User: What surface of the target does this minibinder cover?

Expert: The target is a START domain-containing Coenzyme Q-binding protein from Chloroflexota. The binder lays a three-stranded sheet across a helical face and its neighbouring loops, where exposed hydrophobic side chains mingle with polar ones. The structures and binding effects discussed here are computed estimates, not measurements.

User: These are the starting sequences.

Target: MIAVSGSTHMTFHLPVSVADAFAFYSDMQRLIPYLPHIRLVKTHADNHLRVCYFAKELTAYDINIYCDILVETDPLEYAIRVMPHQVRPFIKPKAGIQAASTYGRYTSESLFFPDGNGTRLEYSLELSAELPEPWALKLIPDPVLNSIASHITNARIDEIAHQFIQQSAAAIPAWAANGKVLA

Binder: LSRPERIAARLRRIAEEFVRRNPNYRLYYHALVEDEDGNYHYIVVLARRVNGHLDFALFHYLVGKSDGDVSDEEAEAIARDLERSIEEWARS

Co-folded model of the target and the binder:
């Protein structure tokens, strides 16, 4: 089993009020397409989703990590939290020649604070899983493979956080001008 | 330096020379590690940026054996294979 883990924390400035920034980011399901390496698999309820972290790593290996998430919004504190919340049917770890899939934990937190005429967003993201080893990687000593997996996963988590906020934030002006409806 | 360390240093130099010539590439990770059986492994991970994303390639070689040394002929073949494999990946 390969220990997959990555985490990041980033600060962004958004050129809208705290209330508007919070409202924009509260519709997590509609914002899933802005997350690179993440796809929506199933909607269990309005705030309870199954997503998949996906990547092709080391030129050859298709990685899929399924996560059940519960989205909680707190309009009094201007906070949005994504937490693991496992739902049946459970995902079993599976390894093929050039593919692996497992169940993982995906956590994020968005905190919105006043920043002059705009908003400071404190964004945290974390992913963790135990991934079964593809056959071709079994010759690599486990401590080395876990270290490589951690470095790559951190790079992917940084990509998700950075690109999510940059790309979704670019949609805020059009959203605000269009009666606060995502296109 | 031990023989596995000398072979690993040669392989590291090959990767570093490639990165020096190719600024879009980085030597992201490397390690020389002894396994439980007393074999020595050298691992190199190169990274490149493709359309705003990091793309990784891993190169793995046995550079020391528990029951003997990696021969000069094997070490030369390993070095040539690393050069070829990096160039092949770079063209992909």
């Amino acid at each position: 089993m390969i220990a997959v883990s990555g985490s990041t924390h980033m600060t962004f400035h958004l050129p809208v009020s705290v209330a508007d920034a919070f409202a924009f980011y509260s519709d997590m399901q509609r914002l899933i397409p802005y997350l690179p390496h993440i796809r929506l698999v199933k909607t269990h309820a309005d705030n309870h989703l199954r997503v998949c972290y996906f990547a092709k790593e080391l030129t050859a290996y298709d990685i899929n990590i399924y996560c059940d998430i519960l989205v909680e919004t707190d309009p009094l504190e201007y906070a949005i939290r994504v937490m693991p919340h496992q739902v049946r049917p459970f995902i079993k770890p599976k390894a093929g020649i050039q593919a692996a899939s497992t169940y993982g934990r995906y956590t994020s937190e968005s905190l919105f604070f006043p920043d002059g005429n705009g908003t400071r967003l404190e964004y945290s993201l974390e992913l963790s899983a135990e991934l079964p080893e593809p056959w071709a990687l079994k010759l690599i000593p486990d401590p080395v493979l876990n270290s490589i997996a951690s470095h790559i996963t951190n790079a992917r988590i940084d990509e998700i956080a950075h690109q999510f906020i940059q790309q979704s934030a670019a949609a805020i002006p059009a959203w605000a001008a269009n009666g606060k409806v995502l296109a | 330096l031990s023989r596995p360390e000398r072979i690993a240093a040669r392989l590291r130099r090959i990767a570093e020379e490639f990165v020096r010539r190719n600024p879009n590439y980085r030597l992201y990770y490397h390690a020389l590690v002894e396994d439980e059986d007393g074999n020595y492994h050298y691992i190199v991970v190169l990274a490149r940026r493709v359309n705003g994303h990091l793309d990784f390639a891993l190169f793995h070689y046995l550079v020391g054996k528990s029951d003997g040394d990696v021969s000069d002929e094997e070490a030369e073949a390993i070095a040539r294979d690393l050069e070829r494999s990096i160039e092949e990946w770079a063209r992909s």

What does Y28S/A57F do in the first round?

Expert: It comes out behind in the prediction. On binder strand 1, Y28 rests against target H151 and hydrogen-bonds to its backbone. Serine still hydrogen-bonds to H151 but loses the ring's packing. On strand 3, A57 grazes target L58 and T59, while F57 finds no lasting partner. Either mutation could be responsible.

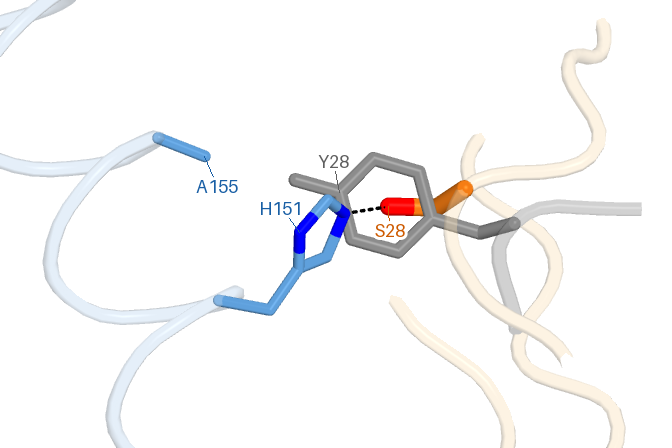
Y28S near target H151 and A155, with the old side chain gray, the new one orange and target residues blue. Only one of the repeated predictions is pictured each time, with dashes for its possible hydrogen bonds; the text goes by what most predictions agree on, which may be fewer bonds.

User: What about Y29M/F56Y?

Expert: The predicted effect is strongly negative. Binder Y29 normally lies against target S147, I148 and H151, and F56, on strand 3, covers I152, A155 and R156. With both changed, no reliable binding arrangement emerges.

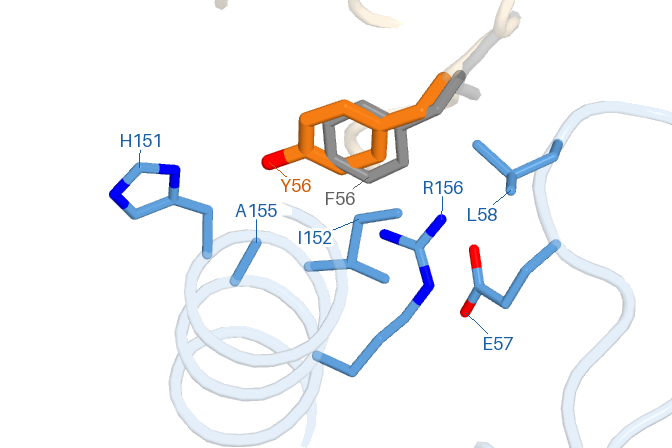
F56Y with target E57, L58, I152, A155 and R156.

User: And Y29L/F56Y?

Expert: This also ranks far lower. The complex is too uncertain to show new contacts. Leucine may cover less helix than Y29, or the hydroxyl added at 56 may fit poorly.

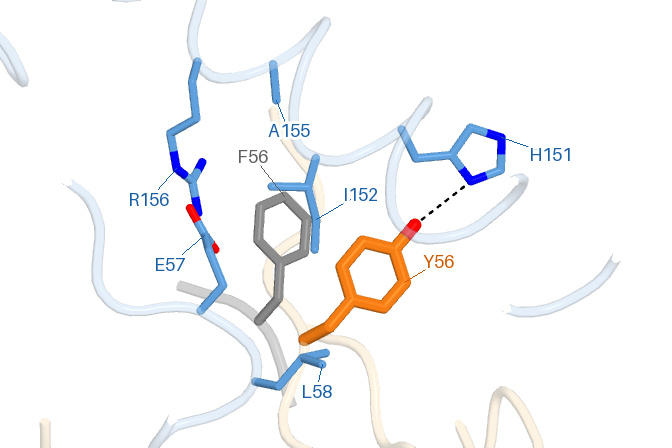
F56Y beside target H151, I152, A155 and R156.

User: How does Y28T/V45K fare?

Expert: It is predicted to diminish binding sharply, leaving no trustworthy placement. Binder V45, on strand 2, touches target I148, where a charged lysine could be costly, but Y28's ring against H151 is removed too.

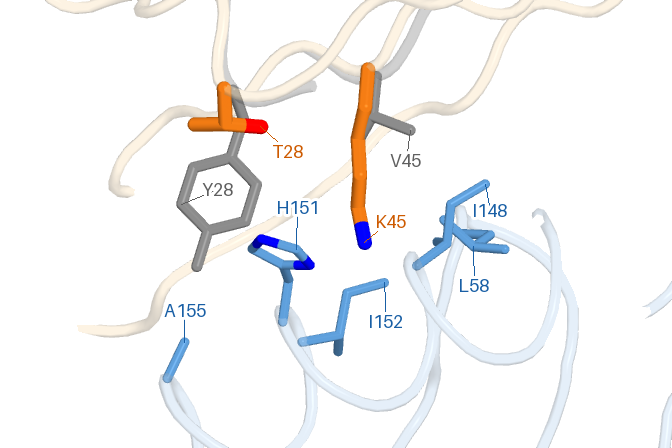
Y28T/V45K laid onto the earlier pose, near target I148, H151 and I152.

User: What happens with D35E/F56Q?

Expert: It is predicted to be about neutral. On binder strand 1, D35 skims target P141, whereas E35 reaches W135. Q56 leaves the phenylalanine's patch to touch target I148 and hydrogen-bond to its backbone. The binder shifts, so new contacts may offset lost ones. The starting design remains the current lead.

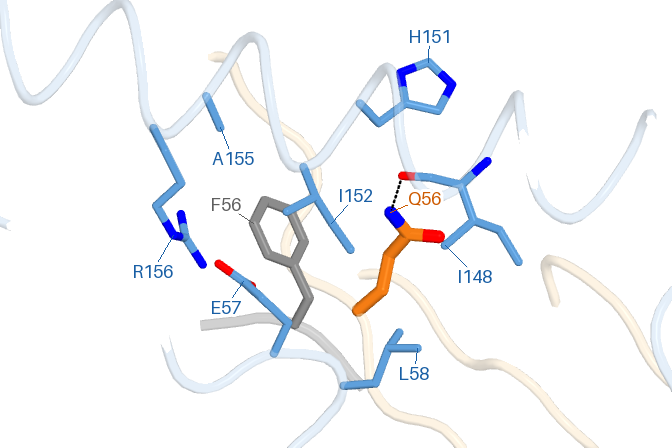
F56Q with target I148, I152, A155 and R156.

User: Next is I43V/W89R.

Expert: That comes out ahead in the prediction and becomes the current lead. On binder strand 2, the smaller valine keeps isoleucine's contact with target V144. On helix 2, W89 leans on target T59, while R89 has no steady partner in this round. The contacts don't explain the gain, and neither mutation is isolated.

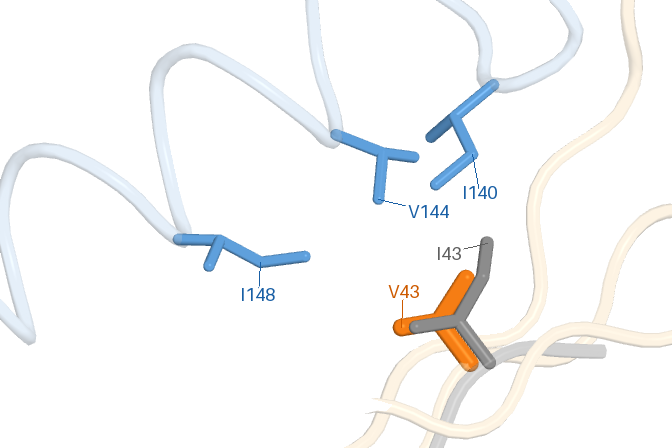
I43V near target I140, V144 and I148.

User: With those carried forward, what does Y29R do?

Expert: Its predicted effect is severely negative. In the current lead, Y29 hydrogen-bonds to target S147 as well as lying against S147, I148 and H151. Arginine yields no dependable complex, suggesting that a flexible, charged chain cannot replace the ring.

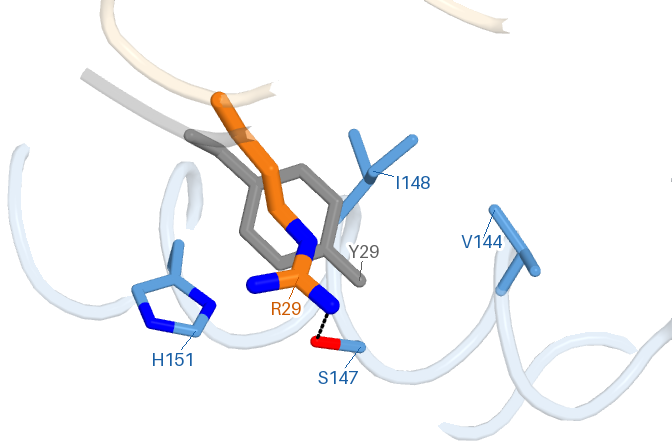
Y29R with target V144, S147, I148 and H151.

User: And Y29H/F56E?

Expert: It falls far behind in the prediction, without a convincing docked position. Histidine offers target S147 and I148 a smaller, more polar ring, and glutamate would put charge beside the nonpolar I152 and A155. Both could hurt.

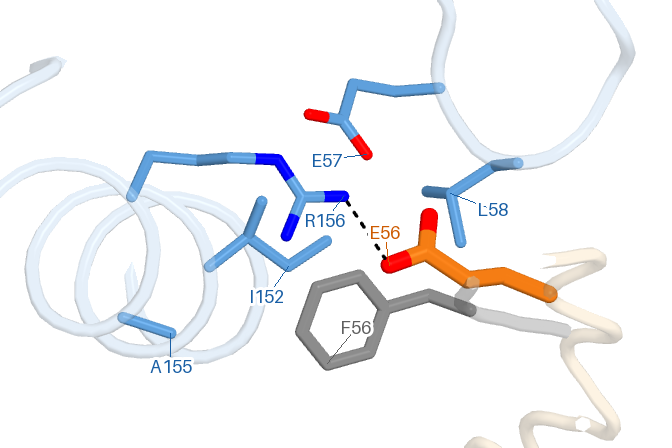
F56E near target I152, A155 and R156.

User: What about R80E?

Expert: The predicted effect is essentially neutral, and it is not kept. This position on binder helix 2 makes no persistent target contact with either charge.

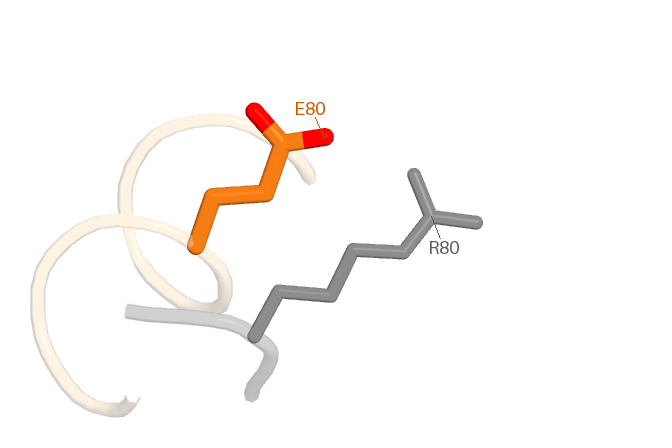
R80E, with no target residue close enough to draw.

User: How does Y29L/D35N compare?

Expert: It ranks lower than the current lead. L29 keeps the contact with target I148 but loses S147 and H151, including the hydrogen bond. N35 sits more fully against target P141, which apparently does not compensate.

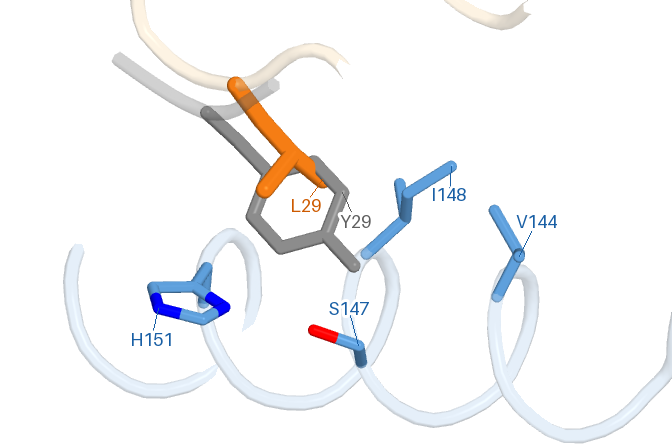
Y29L with target V144, S147, I148 and H151.

User: And Y29A alone?

Expert: It is predicted to be highly deleterious, and the binder's position becomes uncertain. A methyl group presumably leaves uncovered the target surface that tyrosine spans from S147 to H151.

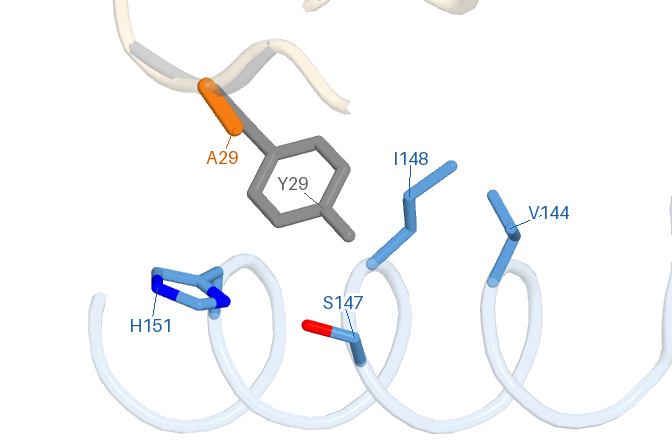
Y29A laid onto the earlier pose, beside target S147, I148 and H151.

User: What does V43R/L58Y do?

Expert: It ranks much lower. Binder V43 touches target V144, and binder L58, on strand 3, nestles among target L58, I140 and I148. The variant docks differently: both new side chains hydrogen-bond to the backbone of target A136, with R43 against L139 and Y58 against L137 and I140. These larger residues may not fit the original hydrophobic site.

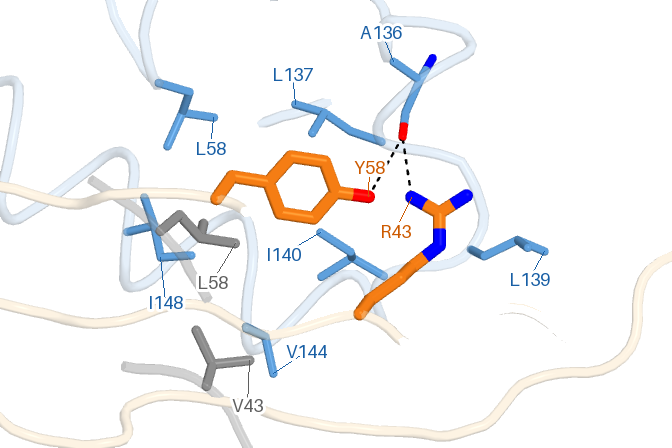
V43R/L58Y with target A136, L137, L139, I140, V144 and I148.

User: What about Y29Q?

Expert: The prediction puts it far behind. Glutamine touches target V144 instead of S147, I148 and H151. The binder shifts, and its Y28 moves onto S147 and I148, giving up the hydrogen bond to H151. Polar length alone seems a poor substitute for tyrosine.

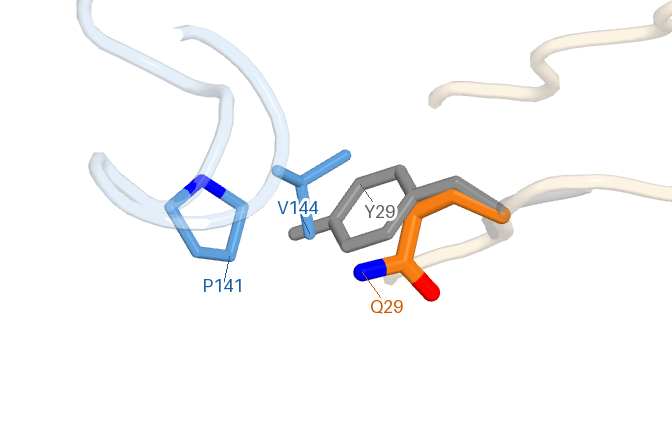
Y29Q near target P141 and V144, with the old binder laid onto the new pose.

User: And V43D/K65P?

Expert: Predicted binding is roughly unchanged, so the current lead stays. D43 leaves target V144 and only brushes L139 and I140, while binder loop position 65 has no steady contact either way. The binder slides, bringing Y28 to target S147 and I148 and Y29 to I140, which may compensate.

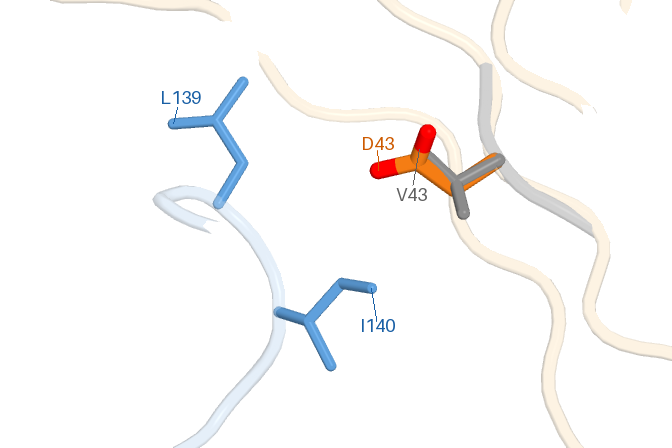
V43D near target L139 and I140, with the old binder laid onto the new pose.

User: What does F56S do?

Expert: It is predicted to diminish binding greatly, with no well-defined complex. Serine is probably too short either to cover target I152, A155 and R156 or to reach the alternative contact that glutamine finds at I148.

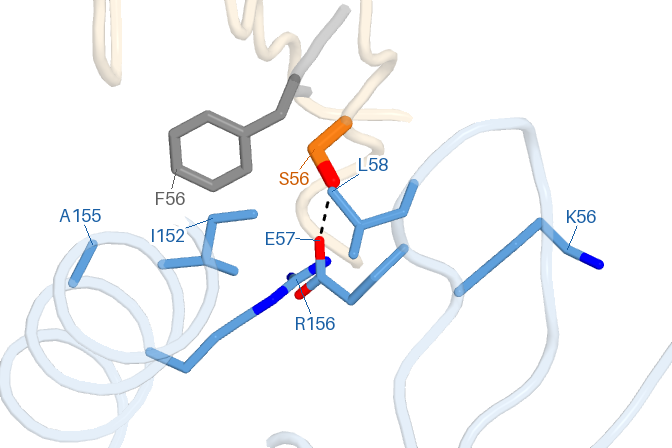
F56S with target I152, A155 and R156.

User: How about Y29T/L58F?

Expert: This comes out far behind in the prediction, with no credible placement. Phenylalanine might crowd target L58, I140 and I148, but losing binder Y29 could be enough by itself.

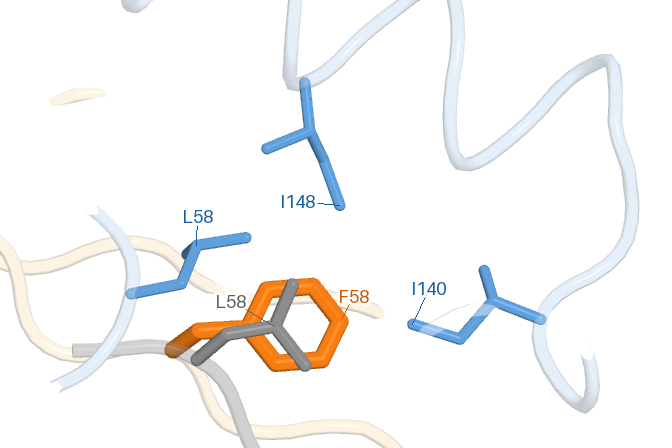
L58F among target L58, I140 and I148.

User: What happens with Y28L?

Expert: It is predicted to boost binding and becomes the current lead. Leucine gives up the hydrogen bond to target H151 but keeps touching that residue and adds I152 and A155. Binder V43 also gains target I148, V45 gains I152, and L54 gains A155. A branched hydrophobic side chain seems to let the sheet settle more snugly on the helix.

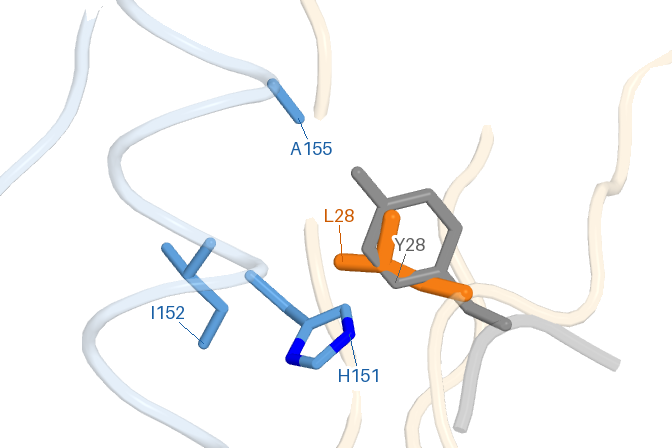
Y28L with target H151, I152 and A155.

User: And R26Q/L28Y?

Expert: Its predicted effect is negative. Y28 regains the hydrogen bond to target H151 but loses I152 and A155, and binder V45 and L54 lose some packing. On strand 1, Q26 drops arginine's faint contact with A155. The result fits a preference for leucine at 28, though R26Q may contribute.

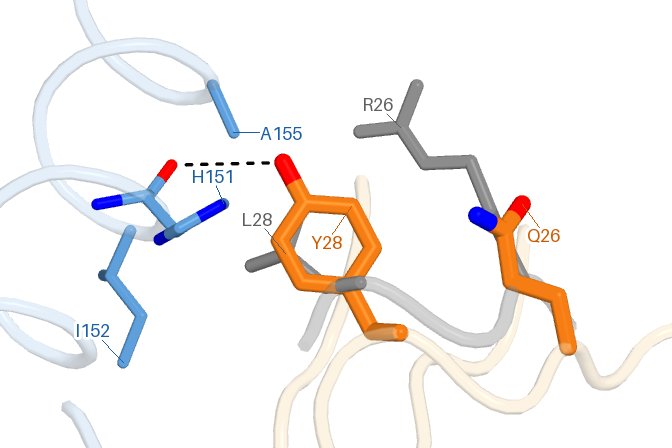
R26Q/L28Y near target H151, I152 and A155.

User: Which design is best overall?

Expert: The one carrying Y28L/I43V/W89R ranks far higher than the start, with a confidently predicted interface. In this complex, binder R89 does hydrogen-bond to target T59.

Final binder: LSRPERIAARLRRIAEEFVRRNPNYRLLYHALVEDEDGNYHYVVVLARRVNGHLDFALFHYLVGKSDGDVSDEEAEAIARDLERSIEERARS

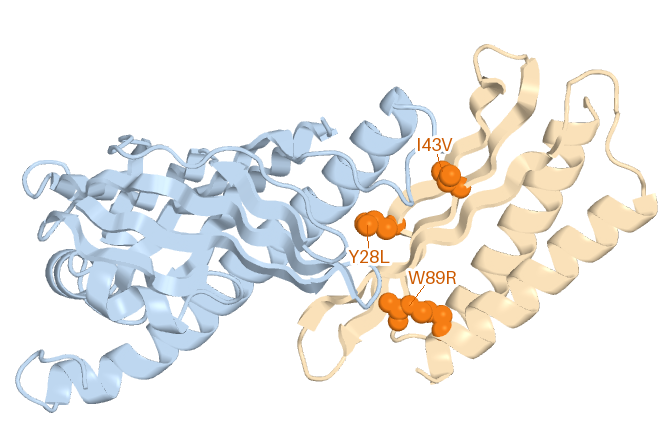
The final complex, with the target pale blue, the binder pale orange and side chains that differ from the start as orange spheres.

User: So what does this target want from a binder?

Expert: The predictions favor close hydrophobic coverage of the target helix from V144 to R156. They favor leucine at binder position 28, against H151, I152 and A155, and tyrosine at 29, against S147, I148 and H151. Every variant replacing Y29 ranks lower. Phenylalanine suits 56, over I152, A155 and R156, although glutamine is tolerated alongside D35E in a shifted pose.

Compact nonpolar residues at binder 33, 43, 45 and 58 complete the coverage of target V144, I148, I152 and L58. At the edges, binder H41 and H60 meet the target's L139 to P141 loop, while G52 and L54 make backbone hydrogen bonds with target R156, E159 and Q163.

The predictions argue against replacing Y29 or shrinking F56 to serine. They also discourage small polar residues at 28, lysine at 45, arginine at 43 and aromatic rings at 58, though those appear only in paired mutations. Extra hydrogen bonds do not guarantee a predicted gain here, and snug packing appears to matter more.